Student: The target is the oxalurate catabolism protein HpxZ from Actinoplanes.

Target sequence: MEIDRPDVIAEVGAAFEAYERALVANDVEAILGFFAPRALRYGIADQQAGIEEQAEWRLAQGGLPPGRRLKDTDIQAYGVSTAIVTTLFGYPGSDVLGRQSQTWVRLPEGWRIVHAHVSEPSA

Starting minibinder: MSEKEEELRKEMIKFGVKLIFKRMGLISDEEFEKELKKYAKKLKKLKDKFDPEEAEEIVKKLLEGSSKEVREAIEMFKEFFEEEEKKEKKDQ

Backbone model:
Amino acid sequence: MEIDRPDVIAEVGAAFEAYERALVANDVEAILGFFAPRALRYGIADQQAGIEEQAEWRLAQGGLPPGRRLKDTDIQAYGVSTAIVTTLFGYPGSDVLGRQSQTWVRLPEGWRIVHAHVSEPSA
Amino acid sequence: MSEKEEELRKEMIKFGVKLIFKRMGLISDEEFEKELKKYAKKLKKLKDKFDPEEAEEIVKKLLEGSSKEVREAIEMFKEFFEEEEKKEKKDQ
Repeated sequence: MEIDRPDVIAEVGAAFEAYERALVANDVEAILGFFAPRALRYGIADQQAGIEEQAEWRLAQGGLPPGRRLKDTDIQAYGVSTAIVTTLFGYPGSDVLGRQSQTWVRLPEGWRIVHAHVSEPSA
Repeated sequence: MSEKEEELRKEMIKFGVKLIFKRMGLISDEEFEKELKKYAKKLKKLKDKFDPEEAEEIVKKLLEGSSKEVREAIEMFKEFFEEEEKKEKKDQ
């Protein structure tokens, strides 16, 4: 198994960047298209088992606050079909950085998130 | 927001999920038409609990405060109810 193959890193990176643009735009249909149907997402104060629960949750709330910035984004690729993307994220007016971790797999339809975890450190 | 207004918002969100899933190919057109008719019945029942001015104001609030997908769902039901009114007048 080849680790951190550059073309795999580039493919996942492009998918992640597109996902982040959809997230910032609160384009719910586009966001959901980046998840596998069964994906489990643990949010800071919420969770969704599968994309139906995630769709309902995202339609029930507004989008992210303005000014989201990423820090220390990292991609680890294991073989040609599995990757972990991690990043810190923050907003203006706060020194607290959240943590986002995602497991991506290459499915026939493209790279998809199969698991996501978002947390903030305790105050 | 009133209890009845929140109930309407929740139903529109649930239908919005069906609309997204239709566009993603996760449910068939036949399944979606069935969902549309189901939610149309629920909305007609809820609408009958409001006077026309109250209903119009609630729809206006929902359009202003909702995501793109929920707004599209609301417009779809407005078109559906307009077509139903035309059919009822034609049959009379």

The structures and binding effects here are predictions, not measurements, and may be mistaken.

For the first round, label the binder variant K14V/F21Q as a gain, a loss or neutral for binding.

Tutor: A large predicted loss. In binder helix 1, F21 rests against target I51 and E52, whereas Q21 only grazes E52. Position 14 gives up a faint contact with target E56. Trading an aromatic ring for a polar amide probably costs useful packing, though the two mutations aren't tested separately.

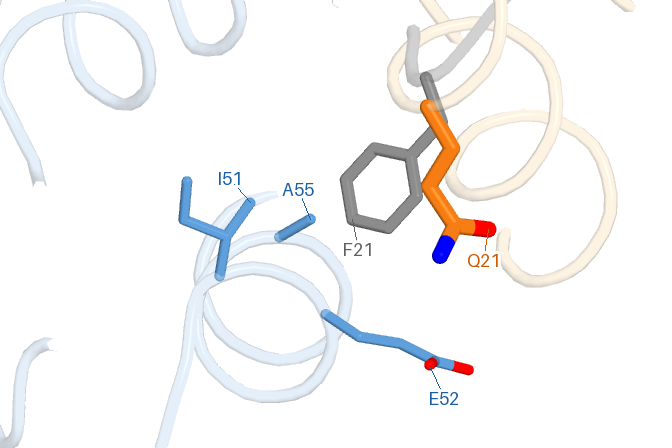
F21Q near target I51, E52 and A55, with the old side chain gray, the new one orange and target residues blue. Here and below, any dashes link polar atoms that lie close in one sampled model; a bond that most other predictions lack is treated as absent in the text.

Student: Does K18V/I20R compromise binding?

Tutor: Yes, severely, according to the prediction. In helix 1, K18 forms a salt bridge with target E52, and I20 nestles among target E29, L32 and L59. The variant can't be placed reliably on the target. Valine cannot keep the charge pair, and arginine may be too long and polar for the partly greasy site.

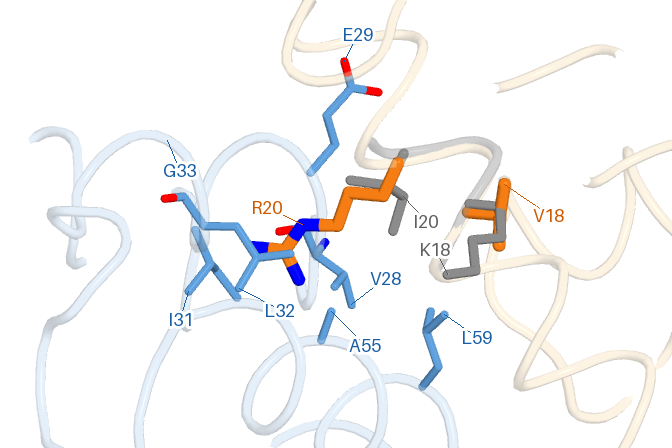
K18V/I20R laid onto the earlier pose, near target E29, L32 and L59.

Student: Tell me whether G16N/E69F affects how the binder binds.

Tutor: It seems to: predicted binding weakens. E69, in helix 4, hydrogen-bonds to the backbone of target V28 and E29, despite lying near the like-charged target D27. F69 leans on E29 without those bonds, and binder K68 and V70 lose their contacts with target D27 and L59. In helix 1, N16 just brushes L59, as glycine does.

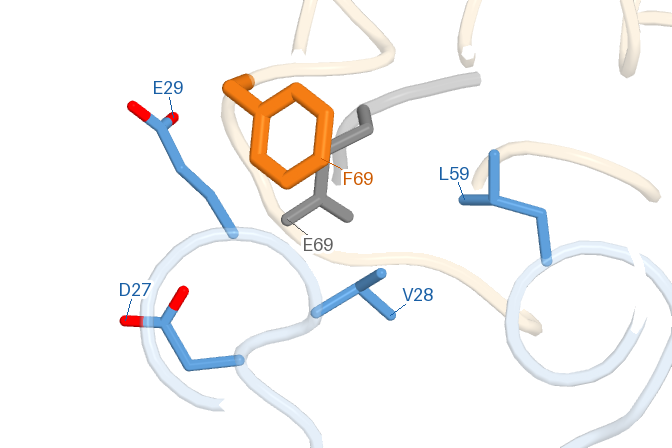
E69F beside target D27, V28, E29 and L59.

Student: Is I20V/R23E a gain, a loss or neutral?

Tutor: A large computed loss. Binder I20 and R23 both touch target E29 in the running best, and the variant has no dependable binding pose. Valine shortens the reach toward target L32 and L59, while glutamate could repel E29. Either might be responsible.

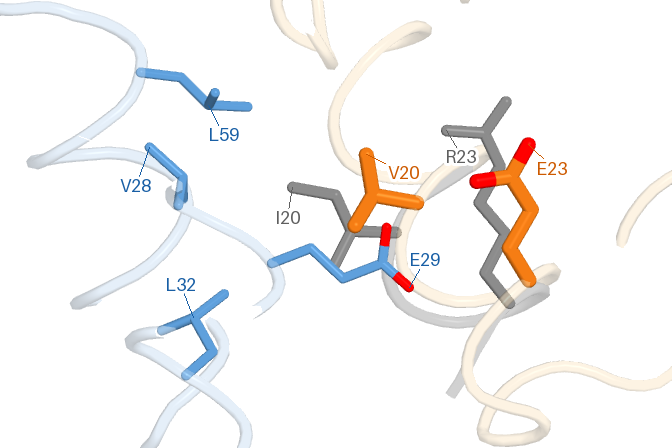
I20V/R23E overlaid on the earlier pose, with target V28, E29, L32 and L59.

Student: Tell me if F21H/R23I compromises binding.

Tutor: Yes, predicted binding suffers badly. Binder F21 normally covers target I51 and E52, and R23 meets target E29, but where the replacements sit is uncertain. Histidine is smaller and more polar than phenylalanine, and isoleucine offers E29 no positive charge, so both sites may be less well matched.

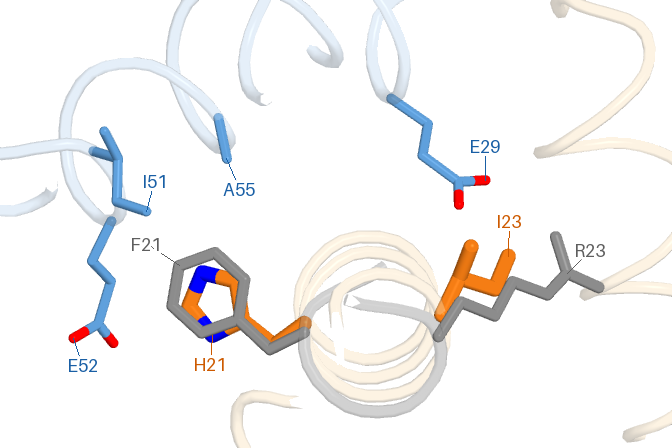
F21H/R23I placed on the earlier pose, near target E29, I51 and E52.

Student: Does I13Y/F21I affect binding?

Tutor: Apparently so: modelled binding weakens sharply. In helix 1, I13 lies against target E56, L59 and A60, and Y13 keeps only the latter two. I21 retains phenylalanine's partners, target I51 and E52. Binder M24 and L26 pick up target I51 and P37, but R9 loses its hydrogen bond to the target's A60 backbone and I20 leaves target E29. The new shapes may shift how the helix is seated.

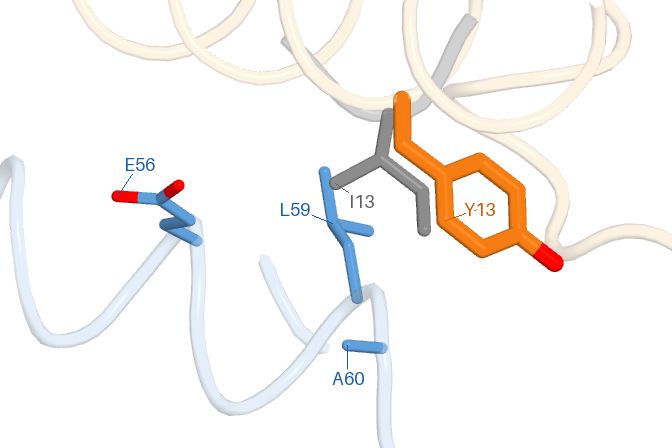
I13Y beside target E56, L59 and A60.

Student: How would you label R9Y/I13M: gain, loss or neutral?

Tutor: A loss, predicted to be large. Binder R9 and I13 meet the target around A60, through a backbone hydrogen bond and packing respectively. No trustworthy arrangement emerges for the variant. Tyrosine may not reproduce arginine's bond, and flexible methionine may fit less snugly than branched isoleucine.

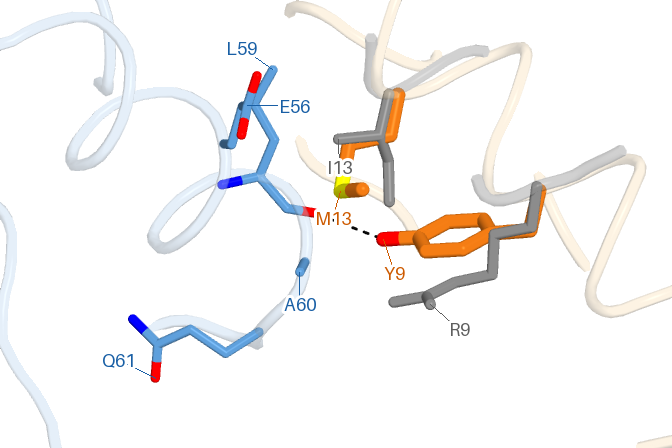
R9Y/I13M with target E56, L59, A60 and Q61.

Student: Is binding compromised by K68P/E69N?

Tutor: Yes, it's expected to be much weaker. In helix 4, proline removes K68's salt bridge to target D27 and makes no lasting contact of its own. N69 keeps the backbone hydrogen bond to target V28 but drops the one to E29. These contacts alone don't reveal which change matters.

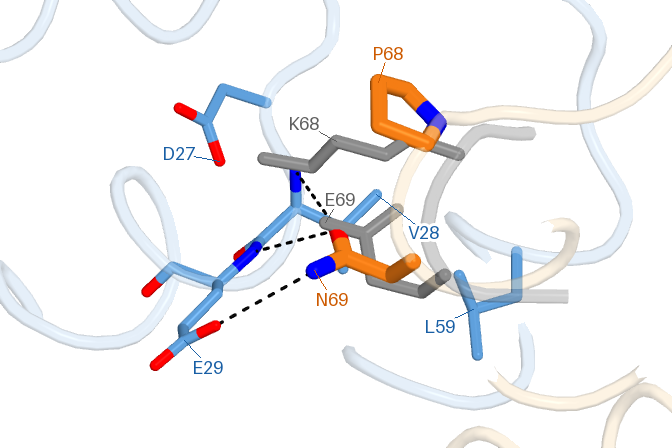
K68P/E69N near target D27, V28, E29 and L59.

Student: Tell me whether M24R/E69W affects binding.

Tutor: It seems to: computed binding falls steeply. In the running best, M24 of helix 1 touches target L32, and E69 bonds to the target backbone at V28 and E29. The variant's placement is unresolved. A charge beside leucine could be unfavorable, as could a bulky indole so near that backbone.

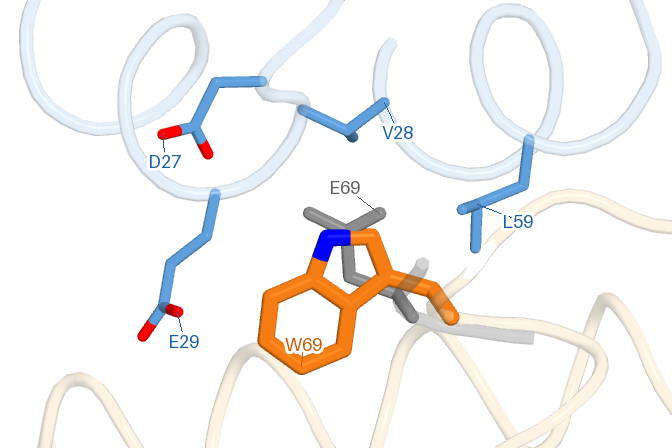
E69W beside target D27, V28, E29 and L59.

Student: Gain, loss or neutral for K14R/L26D?

Tutor: A large predicted loss. Binder K14 only skims target E56, and L26, in a binder loop, only skims target I51. The variant has no reliable pose, which such slight contacts don't explain. Aspartate might be unwelcome near I51, or might unsettle the binder's own fold.

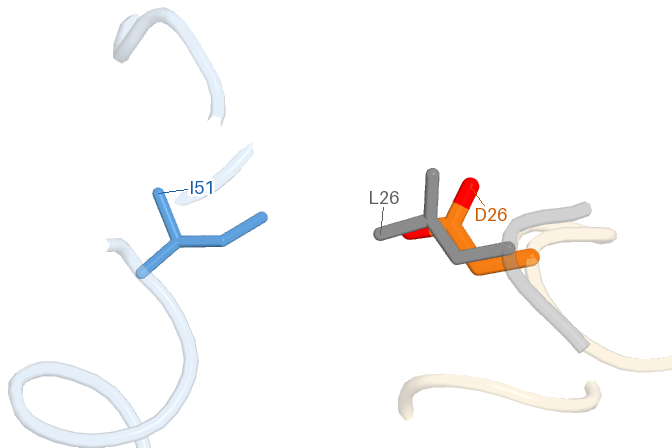
L26D laid onto the earlier pose, beside target I51.

Student: Does E69K/V70M compromise binding?

Tutor: Yes, heavily in the prediction, so the starting design remains the running best. K69 swaps glutamate's backbone hydrogen bonds for a salt bridge with target E29, and M70 touches target L59 as valine does. Meanwhile, binder I13 loses L59 and K68 loses target D27. An attractive new charge pair doesn't guarantee a better interface.

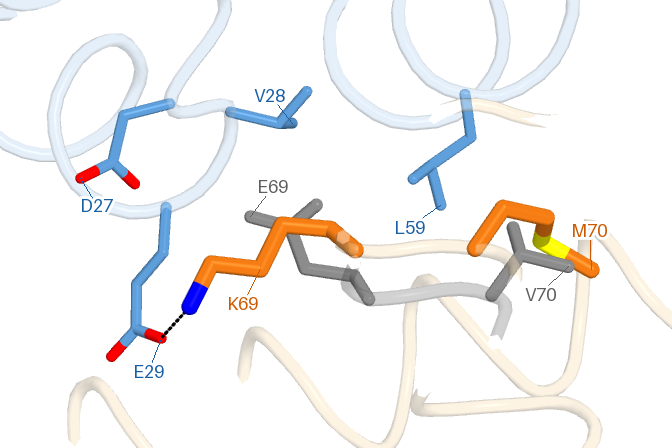
E69K/V70M with target D27, V28, E29 and L59.

Student: Does S67D/E69M change how the binder binds?

Tutor: It seems to: predicted binding improves, and this becomes the running best. In the loop before helix 4, S67 hardly reaches target L59, whereas D67 settles against it. M69 gives up the backbone bonds and merely grazes L59. Binder K68 loses its salt bridge, while M24 gains target E29. Removing the negative charge at 69 from beside target D27 may help, as may the closer loop, but neither mutation can take the credit alone.

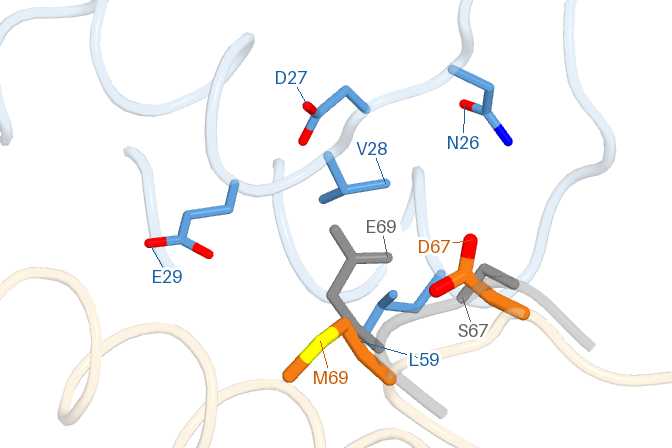
S67D/E69M near target N26, D27, V28, E29 and L59.

Student: On that new background, label K41E/S66F as gain, loss or neutral.

Tutor: A large modelled loss. Position 41, in helix 2, has no stable target contact before or after. In the loop, S66 has none either, but F66 reaches target L59 while binder D67 loses it. The ring may displace the loop from a better arrangement.

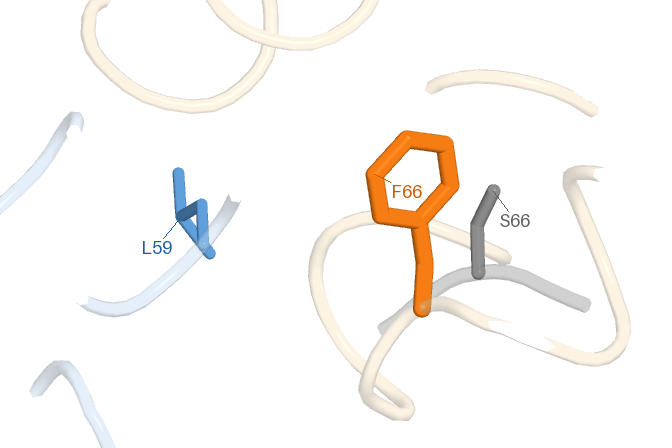
S66F beside target L59.

Student: Tell me if R23Q/M69E compromises binding.

Tutor: Yes, predicted binding is far weaker. Q23 still touches target E29 but lacks the salt bridge R23 makes in the running best. E69 regains a backbone bond to E29, binder K68 pairs with target D27 again, and D67 hydrogen-bonds to target N26. Yet E69 also brings a like charge back beside D27. That repulsion, the missing arginine or both may outweigh the added bonds.

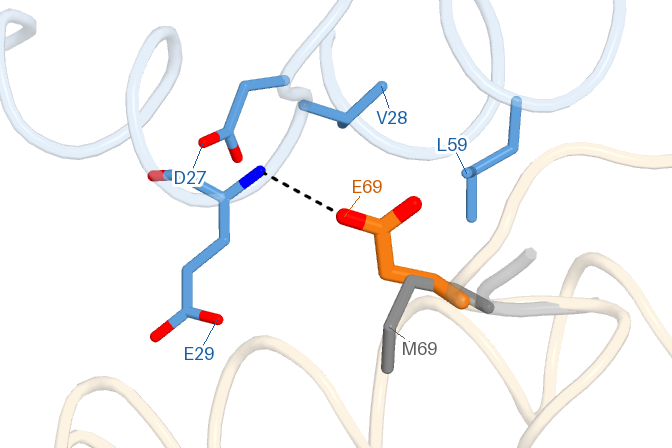
M69E with target D27, V28, E29 and L59.

Student: Does G16A/E85P have any effect on binding?

Tutor: It appears to: computed binding improves, and both mutations join the running best. Like glycine, A16 only brushes target L59, and binder loop position 85 makes no persistent contact either way. Binder I20 even loses a contact with target V28, so the interface doesn't explain the gain. Alanine may steady helix 1, or proline may stiffen the loop.

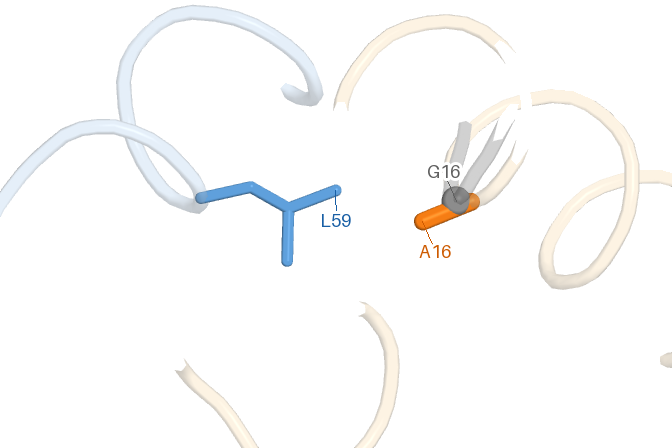
G16A beside target L59.

Student: Is V17Y/R23K a gain, a loss or neutral?

Tutor: A large predicted loss, leaving the running best unchanged. In helix 1, V17 fits against target A55 and E56, while R23 pairs with target E29. The variant can't be positioned with confidence. Tyrosine may be too big for valine's place, and lysine keeps arginine's charge but not its hydrogen-bonding geometry.

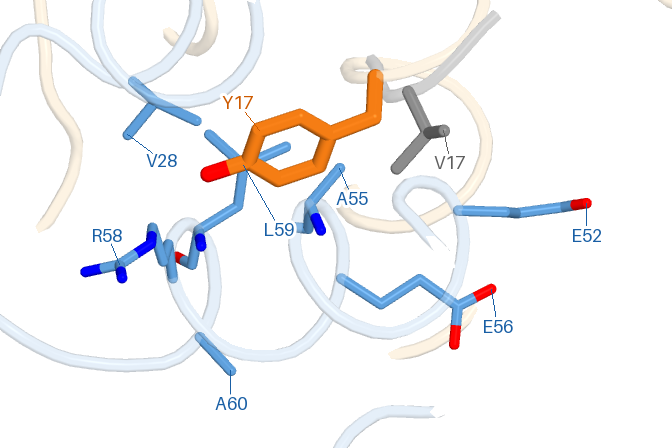
V17Y overlaid on the earlier pose, near target E52, A55, E56 and L59.

Student: Which design is best overall?

Tutor: The one carrying G16A/S67D/E69M/E85P. It is predicted to bind far better than the start, with a confidently modelled interface.

Its sequence: MSEKEEELRKEMIKFAVKLIFKRMGLISDEEFEKELKKYAKKLKKLKDKFDPEEAEEIVKKLLEGSDKMVREAIEMFKEFFEEEPKKEKKDQ

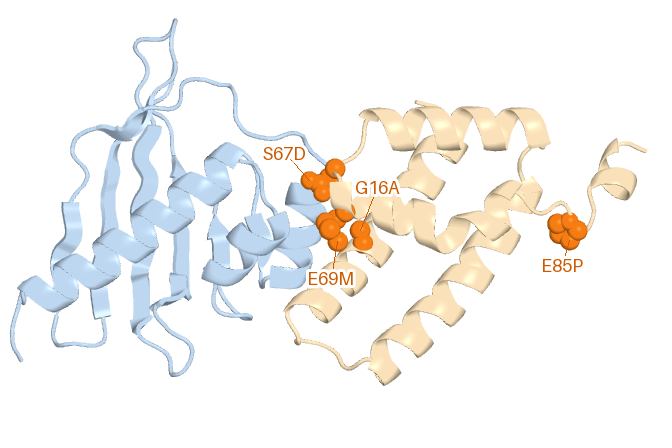
The final complex, with the target pale blue, the binder pale orange and side chains that differ from the start as orange spheres.

Student: What does this target want from a binder?

Tutor: The predictions favor a hydrophobic face on binder helix 1. Branched I13, V17 and I20 cover the target's A55, E56, L59 and A60 between them, aromatic F21 lies on target I51 and E52, and M24 reaches target E29 and L32. Positive side chains border that face: R9 bonds to the target's A60 backbone, while K18 and R23 pair with target E52 and E29.

Binder D67 and V70 add packing around target L59. The favored design also has uncharged methionine at 69, alanine at 16 and proline at 85, though paired mutations leave their individual contributions uncertain.

With the same caution, the predictions argue against polar or oversized replacements on the hydrophobic face, replacing R23, an aromatic ring at 66 or 69, and an acid at 69 beside target D27. They favor preserving the fit of helix 1 over simply adding contacts.